# Side-chain replacements in a minibinder against a Bacillaceae SLAP domain-containing protein

Target sequence: MQQLRFEDAWERTLADEDRAEIIRLFSEYTGSGERFIPVRIAVNHQGDLLVTVIVQNTSTGFSEFKNKQLVYEEAEELVAKHIFSIDQLHLPPETSMPWTLIFPPRTIQKNPQLNGLLRELKG

Starting minibinder, 78 residues: MEDEIDYKKKAYNQLKSLLYDLDNGSPAYADDLLSAGAALSAFDYYNIGSEESKEVKERVEKRILEHRAEREKKKKEQ

Here is the predicted structure of the unmutated complex.
């Protein structure tokens, strides 16, 4: 049975309504098998692209998030690409966890419209 | 080269960037506290222990609580 977990710092900082939104999205999409369930996309004052998703490990083994090349695409066009290693995303079997992937400005190739999707590029 | 330089530096810079945005944020970004979890988690995970960096973390956490309170107050006035 797929389980939703919140990392400790997330538990301390989430507003109640944001937590509820993440729980709702998990419940709605957990059966889809998607690696990344979209939650929210924003750009901060430094121009970083902030892509918040629920990361899913739908397998029966532990997963790690090391040297993962991720792309953020809008209308199937590349907007940003970056390699991530996130030690906190060592997920137990059948476990989902929200996380924010931060794309630095230098990795952003087009002005984001904030309506895209995150995808892992396997090479 | 850059992979080994400083995960601690990256985590600290992310936290400082968050603090800047909280201090100077637009309404849309200021309401988006989702990125705070990732920044604080990285800071905690890499055990960044200088007095300066701990002070930055304390300011960030204080500003997050203030932001949550302001967001709640704003909703009640609507």

Every structure here, and every gain, loss or tie, was computed rather than measured.

## Phenylalanine in place of Ala36

My read on phenylalanine in place of Ala36 was a probable loss in predicted affinity against its parent, the starting design. The alanine, on the binder's second helix, only grazed target Thr13. The replacement gave no reliable model of the complex, perhaps because the ring lacked room.

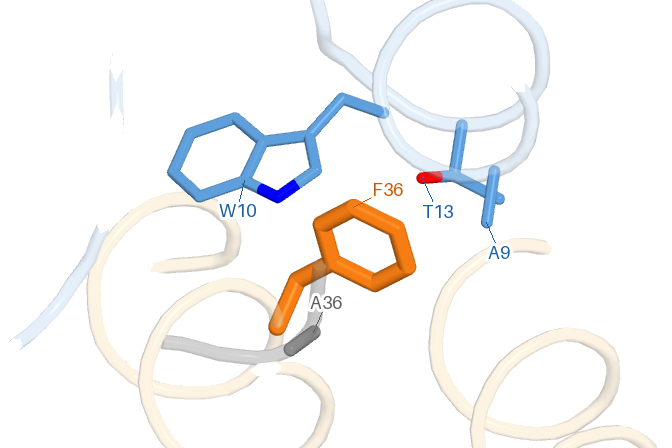
Phenylalanine (orange) in place of Ala36 (gray), with target Ala9, Trp10 and Thr13 (blue). Throughout, dashed lines are the polar contacts of just the one model drawn; the text follows the consensus of the predictions, so the two can differ.

## Leucine in place of Glu61

With leucine in place of Glu61, on the third helix, the design was predicted to perform on a par with the parent, which was kept. A salt bridge to target Arg12 gave way to faint contact with target Thr13. Binder Tyr46 also lost its hydrogen bond to target Asp87, while binder Glu72 escaped the like charge of target Glu17. The salt bridge appeared dispensable.

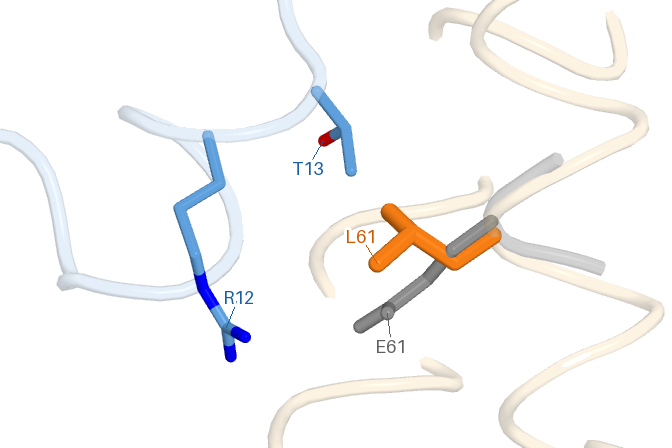
Leucine in place of Glu61, with target Arg12 and Thr13.

## Tyrosine in place of Ala36

Tyrosine in place of Ala36 likely made a looser binder than the parent, by prediction. As with phenylalanine, the alanine's light touch on target Thr13 gave way to an uncertain binding position, suggesting that aromatic bulk did not fit, with or without a hydroxyl.

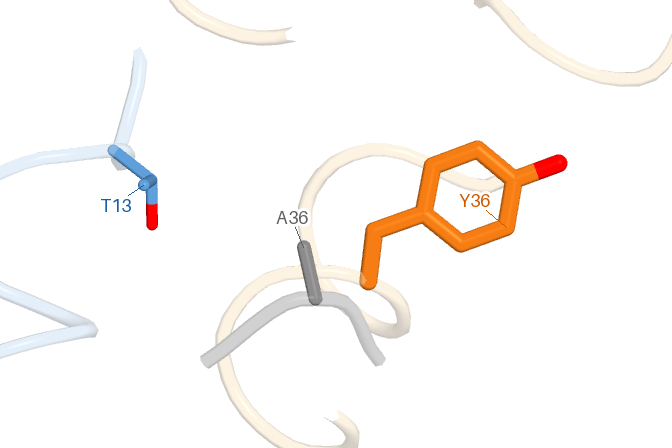
Tyrosine in place of Ala36, with target Thr13.

## Leucine in place of Asp32

Computationally, the binder carrying leucine in place of Asp32 bound more favorably than the parent, and it became the new parent. On the second helix, the aspartate had formed a salt bridge with target Arg40; leucine instead lay against target Asn44 and Leu50. Covering this partly nonpolar strand surface was probably worth more than an ion pair competing with water.

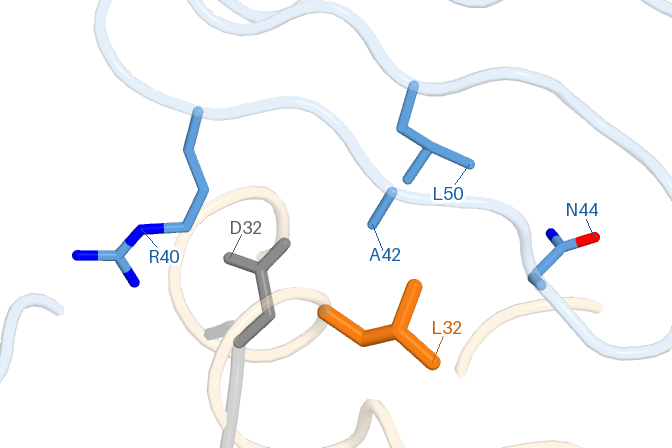
Leucine in place of Asp32, with target Arg40, Ala42, Asn44 and Leu50.

## Isoleucine in place of Arg68

The design with isoleucine in place of Arg68 was predicted to associate with the target more readily than the parent, and was carried forward. From the third helix, arginine had hydrogen-bonded to the backbone of target Arg12. Isoleucine rested on target Thr13 and Ala15, whose methyl groups plausibly suited a compact hydrophobic partner.

The backbones of binder Ala30 and Gly37 also gained hydrogen bonds to target Arg40 and Thr13, respectively, although binder Tyr45 lost its packing against target Gln88 and binder Ile64 left Thr13.

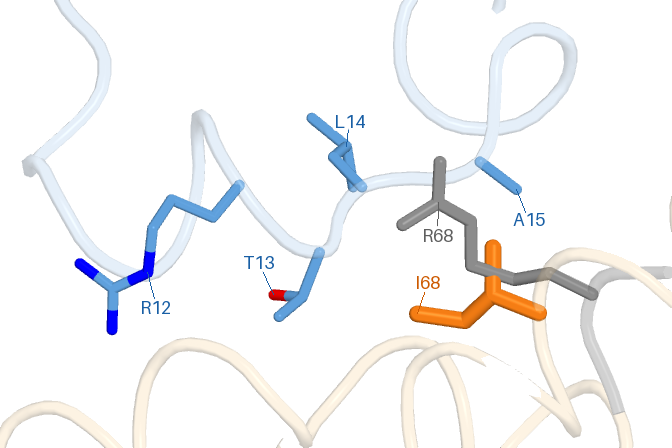
Isoleucine in place of Arg68, with target Arg12, Thr13, Leu14 and Ala15.

## Aspartate in place of Ser17, glutamate in place of Asp44, arginine in place of Lys75

I read aspartate in place of Ser17, glutamate in place of Asp44 and arginine in place of Lys75 as a probable joint gain in predicted affinity. This design became the parent.

On the first helix, Ser17 had only skimmed target Asn44, His45 and Gln46; aspartate leaned on His45, though near the like charge of target Asp48. On the second, Asp44 had scarcely reached target Arg12, whereas the longer glutamate formed a salt bridge with it. On the third, Arg75 kept the lysine's salt bridge to target Glu17. No single replacement could be credited.

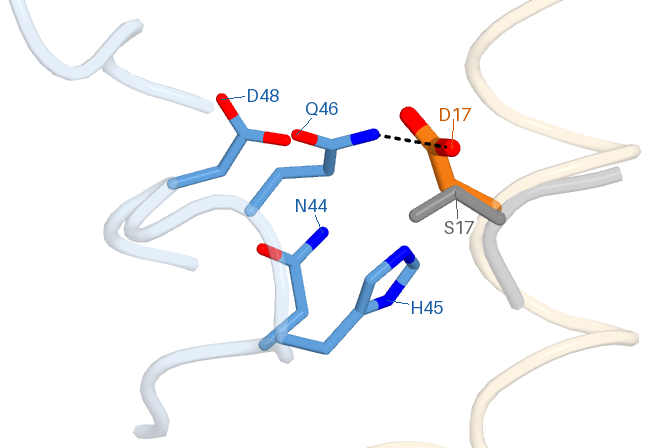
Aspartate in place of Ser17, with target Asn44, His45, Gln46 and Asp48.

## Glutamine in place of Asp21

With glutamine in place of Asp21, on the first helix, predicted performance was far worse than the parent's. Both residues touched target Asn44 and hydrogen-bonded to the side chain and backbone of target His45, so local contacts did not explain the drop. Elsewhere, binder Gln14, Asp17 and Leu32 lost contact with target Ile102, His45 and Leu50, respectively. The longer, neutral side chain may have disturbed the surrounding fit.

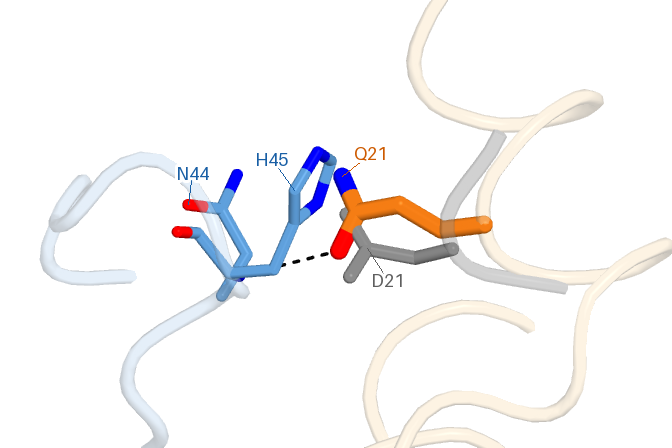
Glutamine in place of Asp21, with target Asn44 and His45.

## Glutamine in place of Leu32

Glutamine in place of Leu32 likely made a much looser binder than the parent in the model. Leucine had covered target Ala42, Asn44 and Leu50; glutamine reached the last two but missed Ala42. With leucine now ahead of both aspartate and glutamine, this patch appeared to prefer a nonpolar side chain.

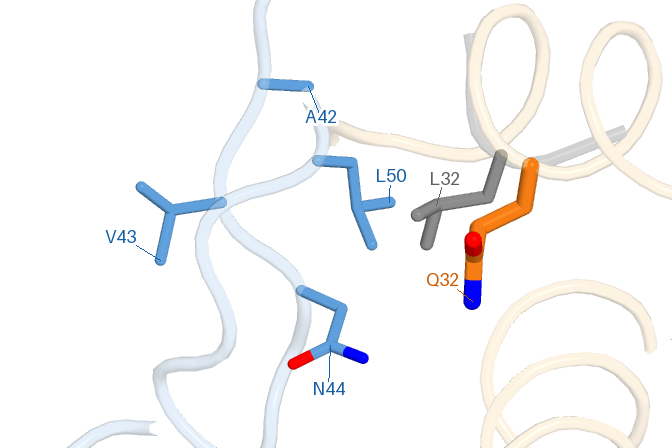
Glutamine in place of Leu32, with target Ala42, Val43, Asn44 and Leu50.

## Isoleucine in place of Gly37

Computationally, the binder carrying isoleucine in place of Gly37 bound far less favorably than the parent. The glycine's backbone had hydrogen-bonded to target Thr13, and with isoleucine no dependable complex emerged. A branched side chain probably blocked the second helix's close approach.

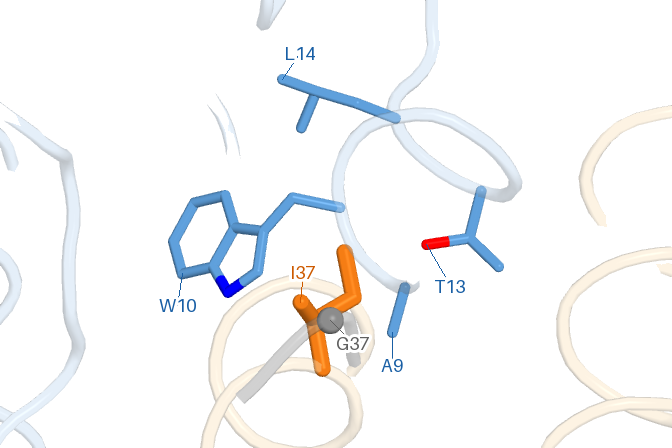
Isoleucine in place of Gly37, with target Ala9, Trp10, Thr13 and Leu14.

## Glutamate in place of Asp31, phenylalanine in place of Gly37, tyrosine in place of Glu44

The design with glutamate in place of Asp31, phenylalanine in place of Gly37 and tyrosine in place of Glu44 was predicted to associate far less readily than the parent. These second-helix positions had supplied salt bridges to target Arg40 (Asp31) and Arg12 (Glu44), plus the glycine's bond to target Thr13. The new design could not be placed reliably. Bulk at position 37 was a plausible cause, given the isoleucine result, but was not isolated here.

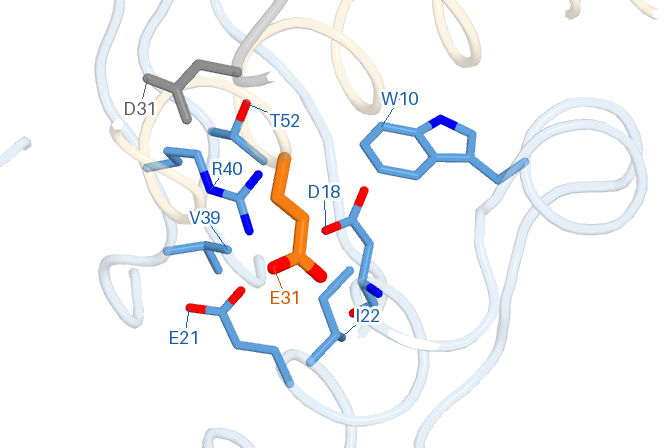
Glutamate in place of Asp31, overlaid on the parent's pose, with nearby target residues including Asp18, Glu21 and Arg40.

## Serine in place of Ala38

My read on serine in place of Ala38 was probably no real difference in predicted affinity, and the parent stayed. From the second helix, alanine had nestled against target Trp10 and Trp99. Serine kept the Trp99 contact and hydrogen-bonded to Trp10 and the backbone of target Thr100. Those bonds may only have repaid the cost of taking a hydroxyl out of water.

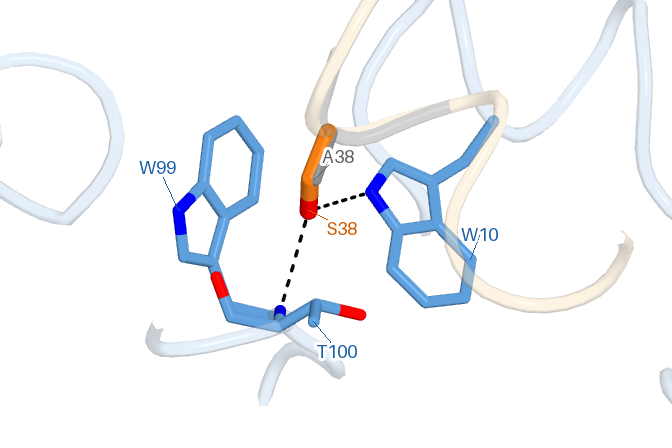
Serine in place of Ala38, with target Trp10, Trp99 and Thr100.

## Leucine in place of Tyr7, tryptophan in place of Asp21, isoleucine in place of Ala36

With leucine in place of Tyr7, tryptophan in place of Asp21 and isoleucine in place of Ala36, the design was predicted to perform far worse than the parent. Tyr7, on the first helix, and Ala36 had only brushed target Ser85 and Thr13, respectively, while Asp21 had hydrogen-bonded to target His45. No trustworthy binding position was found. Positions 21 and 36 had each resisted larger residues before, so either could have been responsible.

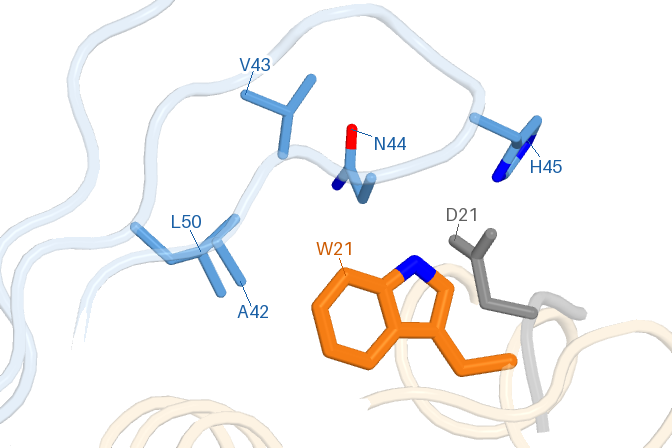
Tryptophan in place of Asp21, overlaid on the parent's pose, with nearby target residues including Asn44, His45 and Leu50.

## Arginine in place of Tyr45

Arginine in place of Tyr45 likely left the modelled binder neither tighter nor looser, so the parent was retained. On the second helix, the tyrosine's hydrogen bond to target Asp87 became a salt bridge, while binder Ser41 lost its backbone hydrogen bond to target Gln88. Either partner seemed to satisfy the acidic loop residue.

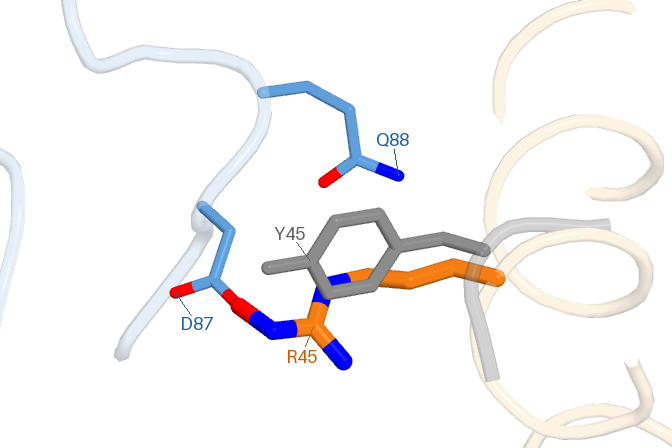
Arginine in place of Tyr45, with target Asp87 and Gln88.

## Serine in place of Asp17

Computationally, the binder carrying serine in place of Asp17 bound comparably to the parent, which was kept. Restoring serine traded contact with target His45, and the like charge of target Asp48, for a hydrogen bond to target Gln46. This suggested that the earlier combined gain owed more to Glu44, Arg75 or both.

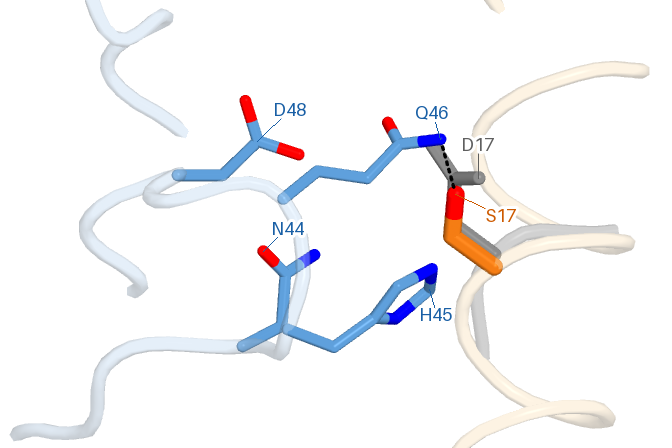
Serine in place of Asp17, with target Asn44, His45, Gln46 and Asp48.

## Tryptophan in place of Leu40

The design with tryptophan in place of Leu40 was predicted to associate far less readily than the parent. Leucine, on the second helix, had lightly touched target Ala9 and Thr13. Tryptophan pressed against both and target Trp10, and hydrogen-bonded to Thr13, but the binder shifted. Binder Leu33 gained contacts, while binder Gln14 and Asp17 left target Ile102 and His45, respectively. The ring seemed to win local contact at the expense of the wider fit.

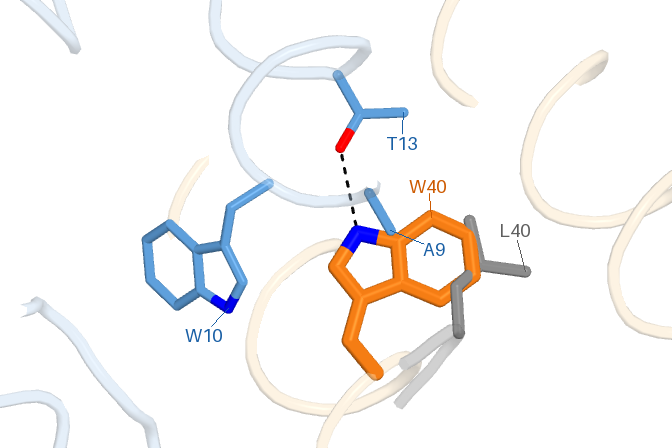
Tryptophan in place of Leu40, with target Ala9, Trp10 and Thr13.

## Tyrosine in place of Leu34

I read tyrosine in place of Leu34 as a probable loss in predicted affinity against the parent. From the second helix, leucine had sat against target Asp18, Arg40 and Thr52. Tyrosine kept these contacts, reached target Ile22 and Val39, and hydrogen-bonded to target Asp18, Glu21 and Arg40. The richer contacts did not explain the loss; burying a hydroxyl among charged groups may have been costly.

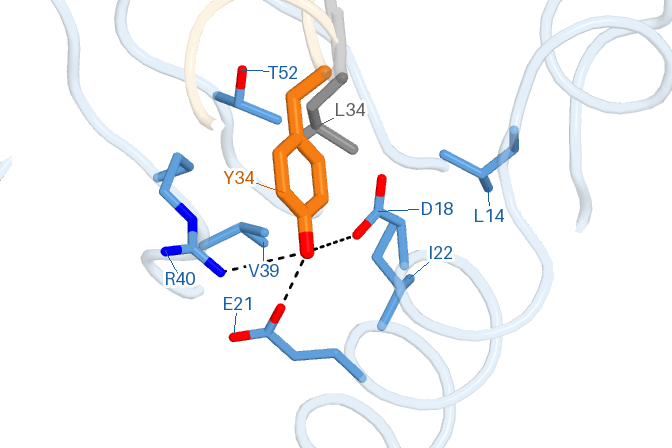
Tyrosine in place of Leu34, with nearby target residues including Asp18, Glu21, Arg40 and Thr52.

## What the predictions favored

The best design carried Asp17, Leu32, Glu44, Ile68 and Arg75. It was predicted to bind far better than the starting design, with a confidently modelled interface.

Final sequence: MEDEIDYKKKAYNQLKDLLYDLDNGSPAYADLLLSAGAALSAFEYYNIGSEESKEVKERVEKRILEHIAEREKKRKEQ

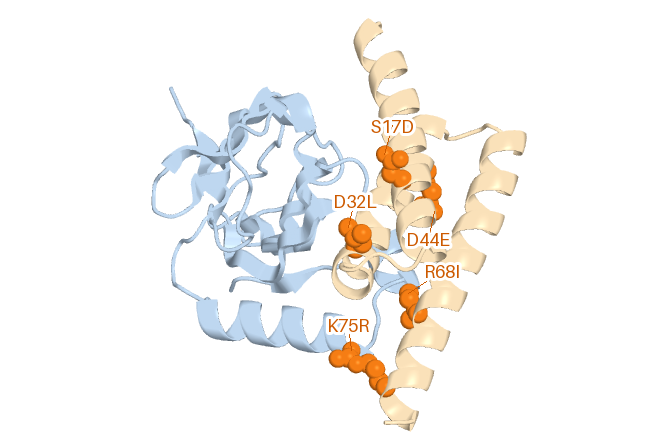
The final complex, with the target pale blue, the binder pale orange and side chains that differ from the start as orange spheres.

The predictions favored aliphatic side chains at binder position 32, over target Ala42, Asn44 and Leu50, and at 68, over target Thr13 and Ala15. They favored a closely seated second helix, with alanine at 36, glycine at 37, alanine or serine at 38, and leucine over the aromatics tried at 34 and 40.

Among polar contacts, binder Asp21 at target His45 was sensitive to replacement. Binder Asp31, Glu44 and Arg75 paired with target Arg40, Arg12 and Glu17, respectively, though their separate values remained untested. Binder positions 17, 45 and 61 tolerated the alternatives tried.

The changes to avoid were bulk at binder positions 36, 37 and 40, a polar residue at 32, and a longer, neutral one at 21. Extra hydrogen bonds alone did not reliably improve predicted binding.